# A nanobody against a DUF4224 domain

A phenylalanine lay in the middle of the site, with a leucine, a methionine and a tryptophan for neighbours and charged side chains around them. This largely helical surface belonged to a DUF4224 domain-containing protein from Castellaniella, and the binder was a nanobody of 120 residues. Every structure and outcome described here was computed rather than measured.

Target sequence: MPETGILLTRAQLEELTGTKQPARMADWLEQRHWVYEPATRRGEIPRVSRQHFEARMSGKSNTPRRNGPRLDFLTAR

Starting nanobody: QVQLVETGGGLVQAGGSLRLSCAASGNNSRFIATGWFRQAPGKQRELVAAILLSIDIVYADSVKGRFTISRDNTKGSVYLQMNSLKPEDTAVYYCAAILQDSKDFVYQYWGRGTQVTVSS

Folding the sequences together gives this model.
Amino acid sequence: MPETGILLTRAQLEELTGTKQPARMADWLEQRHWVYEPATRRGEIPRVSRQHFEARMSGKSNTPRRNGPRLDFLTAR
Amino acid sequence: QVQLVETGGGLVQAGGSLRLSCAASGNNSRFIATGWFRQAPGKQRELVAAILLSIDIVYADSVKGRFTISRDNTKGSVYLQMNSLKPEDTAVYYCAAILQDSKDFVYQYWGRGTQVTVSS
């Protein structure tokens, strides 16, 4: 069944970042300039909005920077 | 090695429909995203639709309500149903995929493309 929550699930963050460790998830997101909120408790995953994730993957910036790269398009041939 | 092959392109009148298919061969059990991109002459390649992280589906604004992406989980094939086609949809359509191990979550595999031409 499709997942429709406001935030990406732990499983989706594991797929996105390639790690199960929340601190490494946050590092991965930070290094690649993803929009997220840091966890407020130890061991909790960073919070990534599903809306922001989908906008980024469609080529739209989650920040209103008109000059920002569309990363998935820039690395494709 | 992974190979993606697009089929289903062709010439169609405005208002018509086409269904594109993307077949993957090789080690495709590790895809975490598959999508369709298009490129018209003189334009940048743009995302049309994608299935991301197993269940999330995104569409370009210009195709919402007209195009539908789907996946046959048994065959691993991905489809793009294109309805209410417009001349502006004329482009080469490419299937692209991201492997589960992608470090940058970027499309690494691309098909050769299939031409879609919509006449008025």

Residues are numbered sequentially along each chain, without an antibody numbering scheme. At the outset, the binder's L52 and L53 in CDR2 and F105 in CDR3 met that phenylalanine, the target's F53. The binder's S54 hydrogen-bonded to the target's E15, and its D56 formed a salt bridge with the target's R50. Each variant was compared with the parent sequence, meaning the best design up to that point. Edited positions always belong to the binder.

## 1. Position 107

When the binder took on Y to H at position 107, its predicted engagement with the target was impaired. The variant could not be placed with confidence and was set aside. This CDR3 tyrosine had made no consistent contact with the target, so the contacts left the loss unexplained.

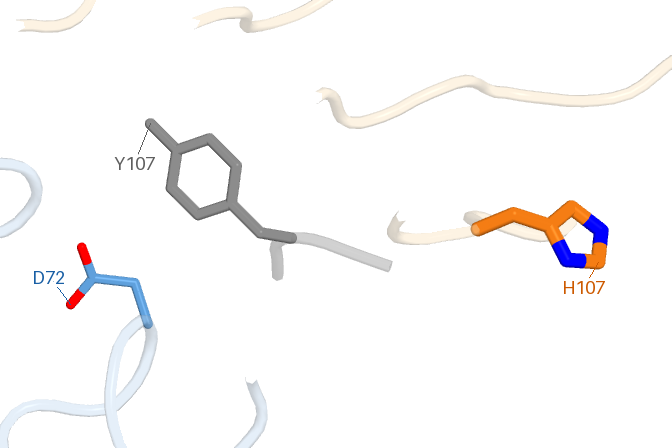
Y to H at position 107, laid onto the parent's pose near target D72, with the old side chain gray, the new one orange and target residues blue. The close-ups each come from a single predicted structure, whose polar contacts are dashed; the text counts only contacts that most of the models share.

## 2. Positions 32 and 107

According to the prediction, I to K at position 32 with Y to H at position 107 made the binder worse at holding the target. In CDR1, I32 had rested against the target's E15. A lysine might have paired with that acid, but no reliable pose emerged. Since the histidine had already done harm alone, the lysine could not be judged.

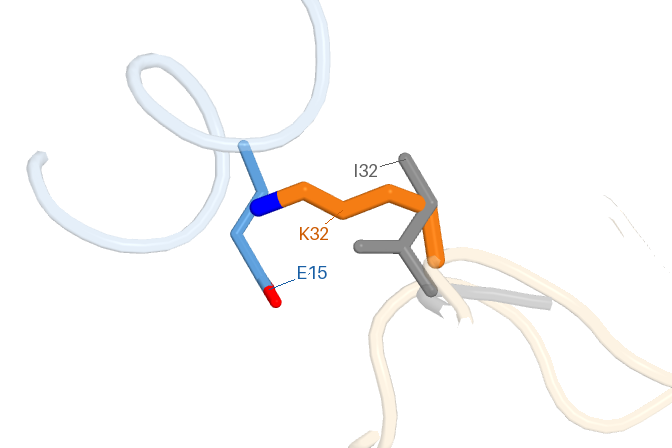
I to K at position 32, laid onto the parent's pose beside target E15.

## 3. Position 107

Y to L at position 107 was examined next, and predicted binding was diminished. The pose was again uncertain. Neither a smaller ring nor an aliphatic group had stood in for tyrosine, which may have supported the shape of its loop.

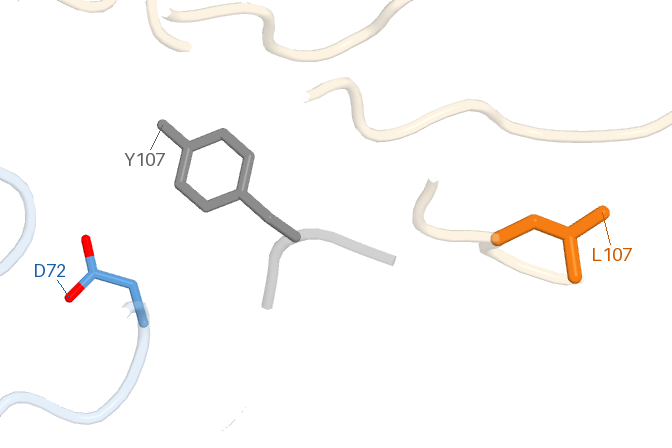
Y to L at position 107, laid onto the parent's pose near target D72.

## 4. Positions 55 and 56

With I to T at position 55 and D to Y at position 56, the modelled complex bound more tightly than that of the parent sequence. D56 had bonded to the target's Q12 and R50, but sat close to the like charge of E54. Tyrosine lay against all of these and F53, and hydrogen-bonded to R50 and E54. T55 gave up the isoleucine's contact with the target's E3.

The pose shifted, bringing the binder's F105 against the target's W34 and its Y107 against M57. A broad, neutral ring plausibly suited this mixed-charge patch better than an acid, although the edits were not tested separately. Both were carried forward.

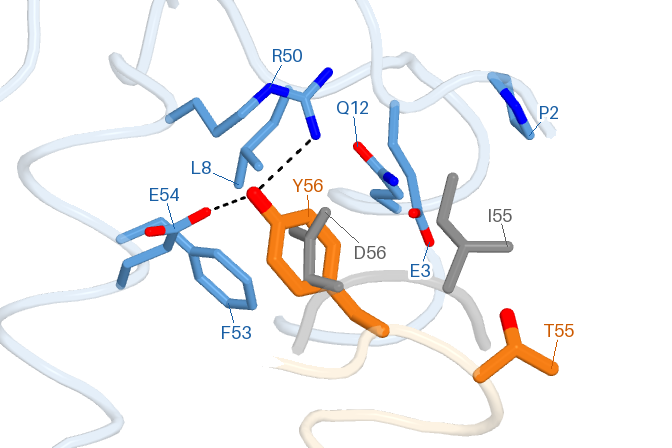
D to Y at position 56 and I to T at position 55, with target E3, Q12, R50, F53 and E54.

## 5. Position 32

The edit was I to L at position 32, and the predicted hold became tighter. In the shifted pose, isoleucine had lain against the target's L16 and M57, and leucine did the same, while the binder's Y107 lost touch with M57. The contacts did not explain the gain, though the different branching may have fitted more comfortably. L32 joined the parent sequence.

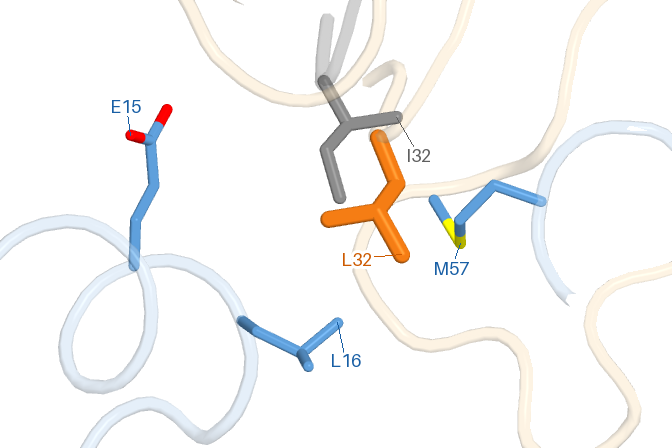
I to L at position 32, with target E15, L16 and M57.

## 6. Position 54

S to E at position 54 was a probable impairment. Serine had hydrogen-bonded to the target's E15 through both backbone and side chain. Glutamate kept the backbone bond but replaced the hydroxyl with a negative charge beside another, a likely source of repulsion. Serine stayed.

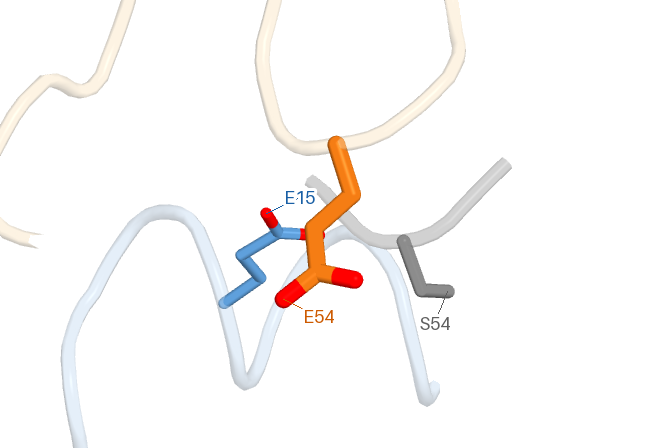
S to E at position 54, beside target E15.

## 7. Positions 54 and 103

When the binder took on S to E at position 54 and K to L at position 103, its predicted engagement was severely impaired. The new glutamate again crowded the target's E15. In CDR3, leucine only grazed the target's R32, as lysine had. Repulsion probably contributed, but the contacts did not show why the pair fared so poorly.

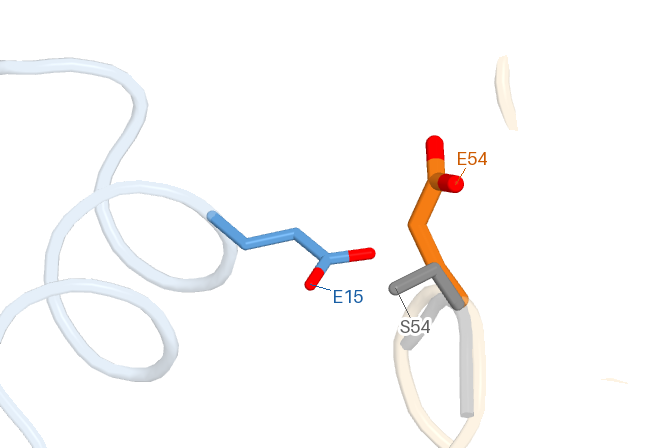
S to E at position 54, with target E15 drawn.

## 8. Positions 53 and 57

According to the prediction, L to T at position 53 with I to T at position 57 made the binder worse at holding the target. L53 had nestled among the target's Q12, E15, L16 and F53, whereas threonine merely brushed E15. The pose moved, and the binder's L52 picked up E15 and L16. Position 57 made no lasting contact in either form, so lost hydrophobic bulk at 53 was the likelier cause.

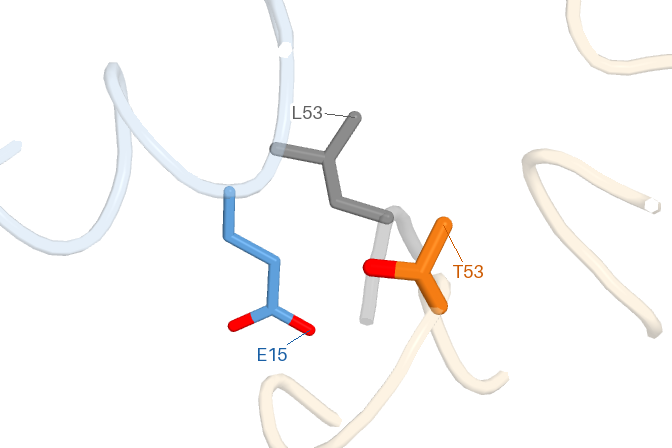
L to T at position 53 near target E15, with the old binder laid onto the new pose.

## 9. Position 33

A to V at position 33, in CDR1, diminished predicted binding. Both residues only skimmed the target's M57, but the binder moved: its L32 left M57, and its L53 left the target's Q12 and L16. New contacts elsewhere apparently did not compensate, suggesting that the larger side chain disturbed how the loops were seated.

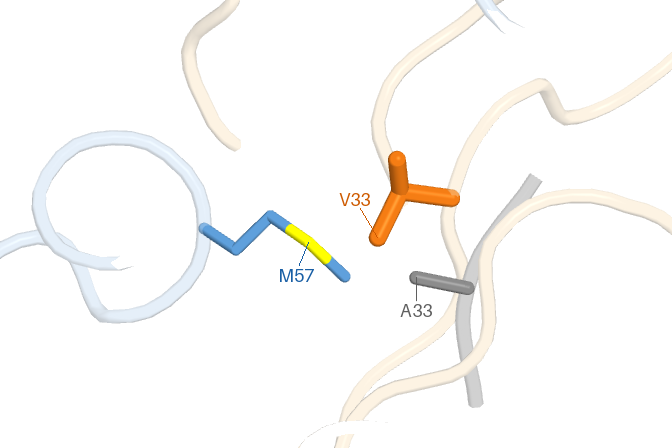
A to V at position 33, beside target M57.

## 10. Position 103

With K to L at position 103 alone, the modelled complex bound about as tightly as that of the parent sequence. Each side chain made only glancing contact with the target's R32, so its charge seemed to matter little. The edit was not retained.

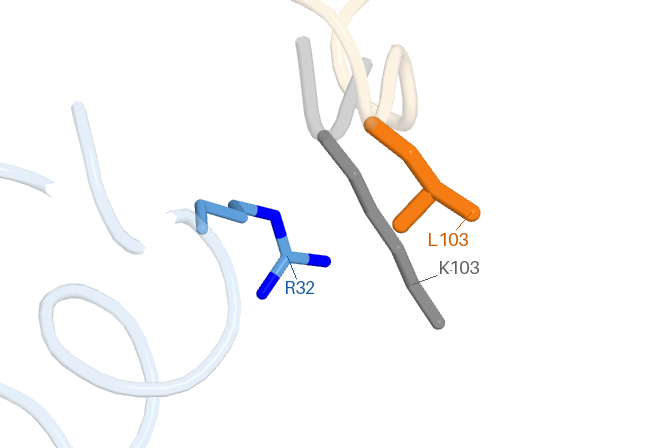
K to L at position 103 near target R32, with the old binder laid onto the new pose.

## 11. Positions 32, 52 and 56

The edits were L to V at position 32, L to I at position 52 and Y to G at position 56, and the predicted hold was far looser. No dependable pose remained. The original residues had together covered much of the site, including the target's L16, R50, F53, E54 and M57. Removing a ring while reshaping both leucines probably sacrificed too much surface, though no single edit could be blamed.

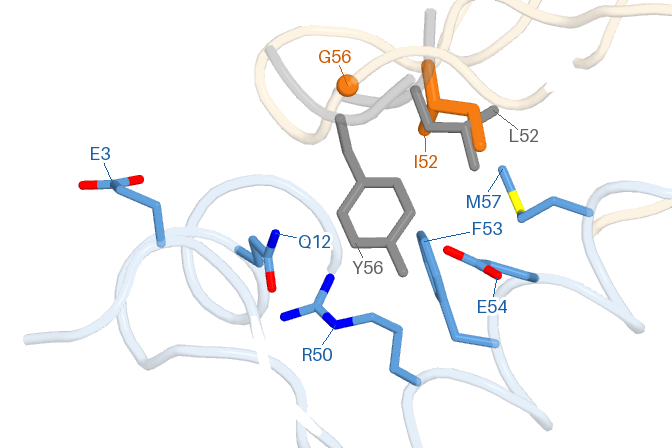
Y to G at position 56 and L to I at position 52, with target Q12, R50, F53, E54 and M57.

## 12. Positions 53 and 103

L to T at position 53 with K to L at position 103 was a probable impairment. T53 hydrogen-bonded to the target's E15 but did not reach Q12, L16 or F53, and L103 moved to the target's Q31. As the pose shifted, the binder's S54 lost a hydrogen bond to E15 and its F105 left the target's W28. Because the edit at 103 had been neutral alone, suspicion fell on the threonine.

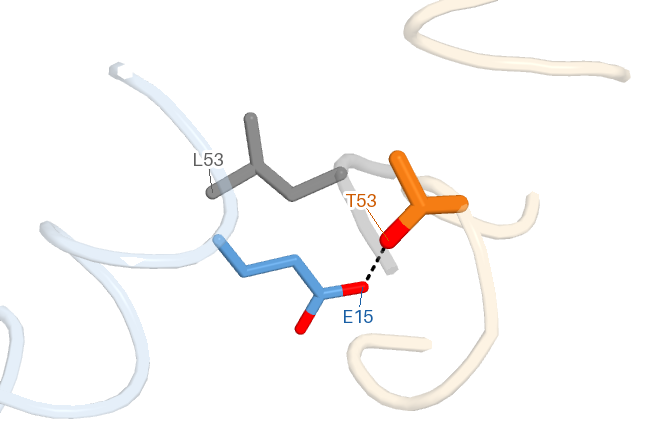
L to T at position 53 beside target E15, with the old binder laid onto the new pose.

## 13. Position 56

When the binder took on Y to T at position 56, its predicted engagement was impaired. Threonine hydrogen-bonded to the target's Q12 and still touched E54, but lost the hydrogen bond to E54 and the contacts with E3, R50 and F53. A hydroxyl on a short side chain apparently could not replace the ring's reach.

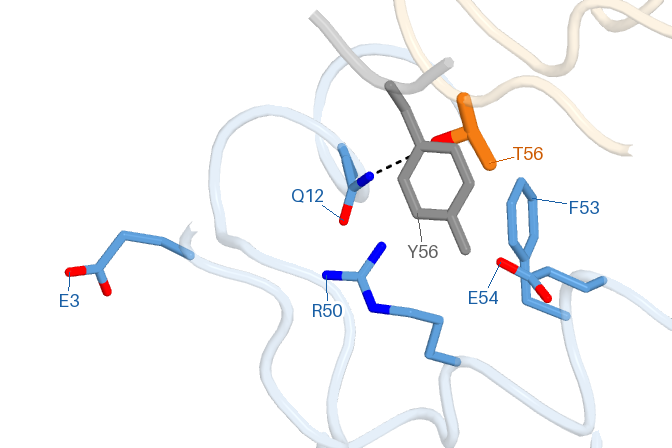
Y to T at position 56, with target E3, Q12, R50, F53 and E54.

## 14. Positions 53, 58 and 107

According to the prediction, L to A at position 53, V to L at position 58 and Y to R at position 107 made the binder much worse at holding the target. The variant had no trustworthy pose. Besides trimming L53, it altered V58, which had rested on the target's E54, and Y107, which by now touched S58 and hydrogen-bonded to the backbone of M57. Any of these could have contributed.

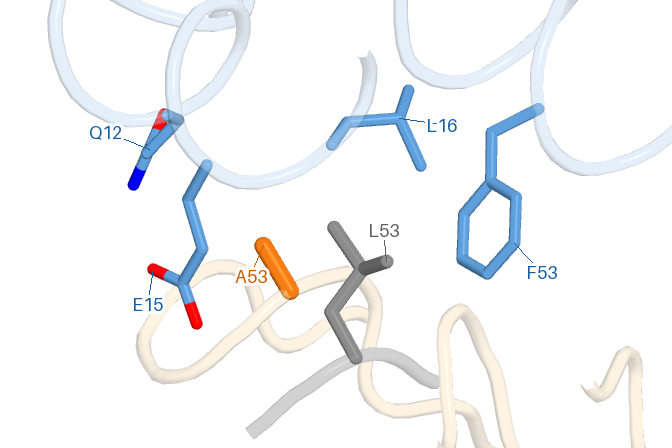
L to A at position 53, with target Q12, E15, L16 and F53.

## 15. Positions 99, 100 and 103

L to S at position 99, Q to R at position 100 and K to L at position 103 were examined together, and predicted binding was greatly enhanced. Q100 had scarcely reached the target's E15, whereas arginine hydrogen-bonded to the backbone of E15 and L16. These lay near the end of a helix, where exposed carbonyl oxygens commonly welcome a positive donor.

L103 settled against the target's R32, position 99 remained without a steady contact, and the binder's I98 replaced its L32 against M57. Arginine offered the clearest explanation, but it was never tested alone. All three edits entered the parent sequence.

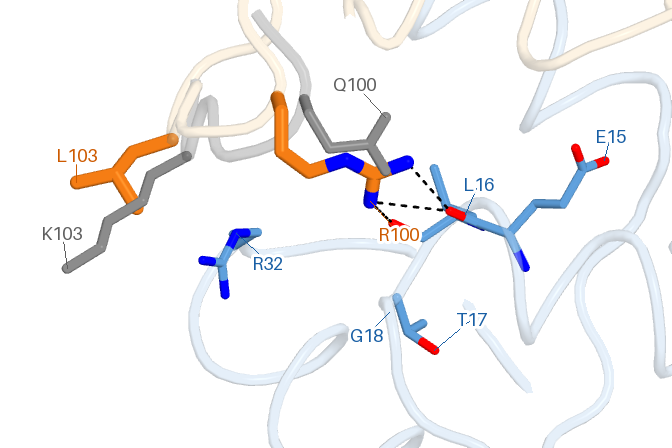
Q to R at position 100 and K to L at position 103, with target E15, L16, T17, G18 and R32 and the old binder laid onto the new pose.

## 16. Positions 33, 53 and 57

With A to V at position 33, L to T at position 53 and I to T at position 57, the modelled complex bound far less tightly than that of the parent sequence. V33 pressed against the target's M57, T53 traded the leucine's packing for a hydrogen bond to E15, and T57 stayed out of the interface. In the shifted pose, the binder's R100 lost its bond to the target's L16 backbone. The improved CDR3 had not rescued these edits.

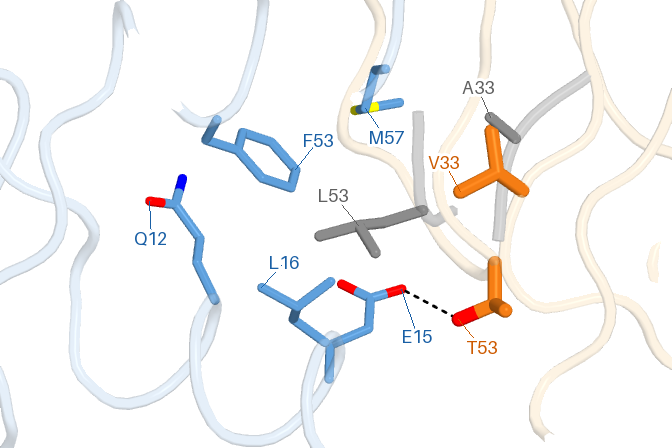
L to T at position 53 and A to V at position 33, with target Q12, E15, L16, F53 and M57.

## 17. Position 56

The edit was Y to T at position 56, now in the newer parent sequence, and the predicted hold was looser. Threonine touched the target's F53 and E54 and bonded to Q12, yet lacked the contact with R50 and the hydrogen bond to E54. Both backgrounds therefore favored tyrosine.

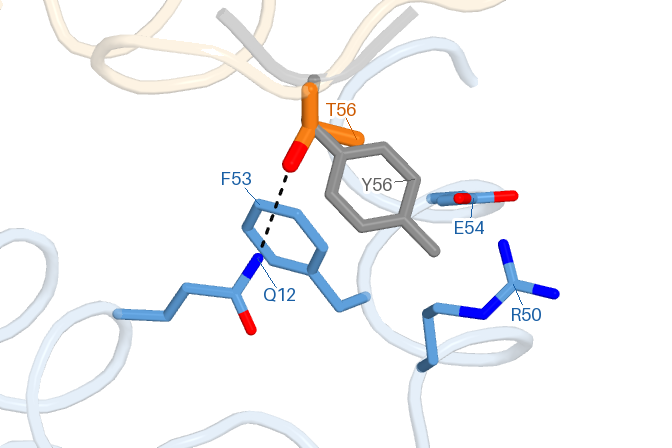
Y to T at position 56, with target Q12, R50, F53 and E54.

## 18. Positions 53 and 54

L to T at position 53 with S to E at position 54 was a probable impairment, and a large one. T53 engaged only the target's E15, while the new glutamate lost the serine's hydrogen bonds to it. The binder moved, parting its R100 from the target's L16 and its F105 from W28. Disturbing CDR2 seemed to unseat CDR3 as well.

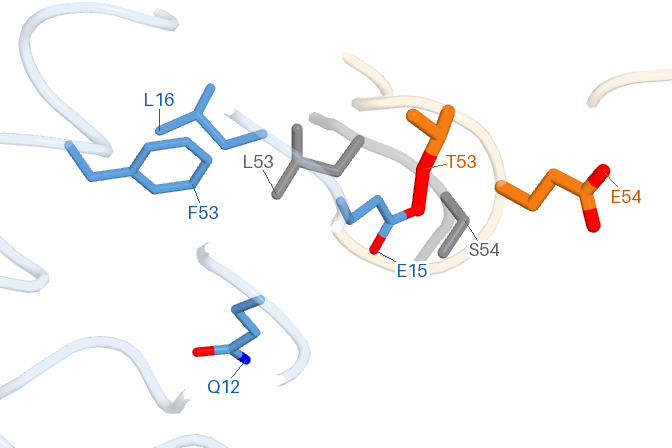
L to T at position 53 and S to E at position 54, with target Q12, E15, L16 and F53.

## 19. Positions 52, 53 and 104

When the binder took on L to F at position 52, L to Y at position 53 and D to F at position 104, its predicted engagement was severely impaired. No convincing pose was found. The leucines had fitted against the target's F53, and D104 had lightly touched R56 and N62. The rings may have been too bulky, but their effects could not be separated.

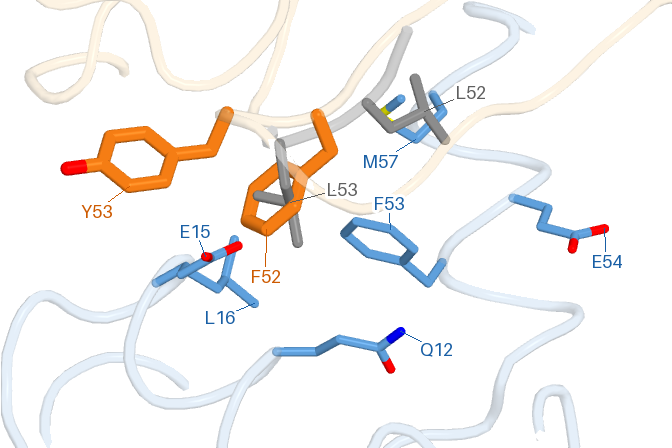
L to F at position 52 and L to Y at position 53, with target Q12, E15, L16, F53, E54 and M57.

## What the target wanted

The best design was variant 15, which carried L32, T55, Y56, S99, R100 and L103. It was predicted to bind far better than the starting nanobody, with moderate confidence in the modelled interface.

Final nanobody: QVQLVETGGGLVQAGGSLRLSCAASGNNSRFLATGWFRQAPGKQRELVAAILLSTYIVYADSVKGRFTISRDNTKGSVYLQMNSLKPEDTAVYYCAAISRDSLDFVYQYWGRGTQVTVSS

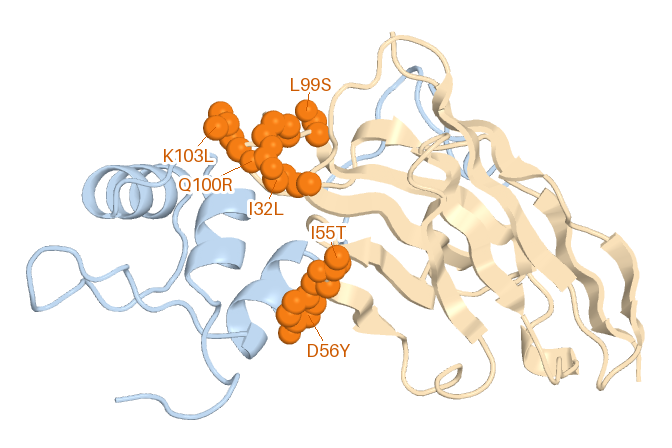
The final complex, with the target pale blue, the binder pale orange and side chains that differ from the start as orange spheres.

The predictions favored a hydrophobic centre. The binder's L52 and L53 covered the target's F53 and its neighbours L16 and M57, with I98 also against M57. The binder's F105, never edited, spanned the target's W28, R32, W34, R56 and M57. Nearby, leucine was preferred to isoleucine at position 32, and alanine to valine at 33.

Around that centre, the predictions favored well-placed hydrogen-bond donors: serine at 54 for the target's E15, tyrosine at 56 for the R50 and E54 patch, and tyrosine at 107 for the M57 backbone. Arginine at 100 probably served the same purpose at the backbone of E15 and L16. Position 103 tolerated lysine or leucine.

They disfavored an acid facing the target's E15, a short side chain at 56 and every tested replacement of Y107. All variants that replaced L53 also fared worse, although each carried other edits. A new hydrogen bond at 53 or 56 did not appear to repay the packing given up for it.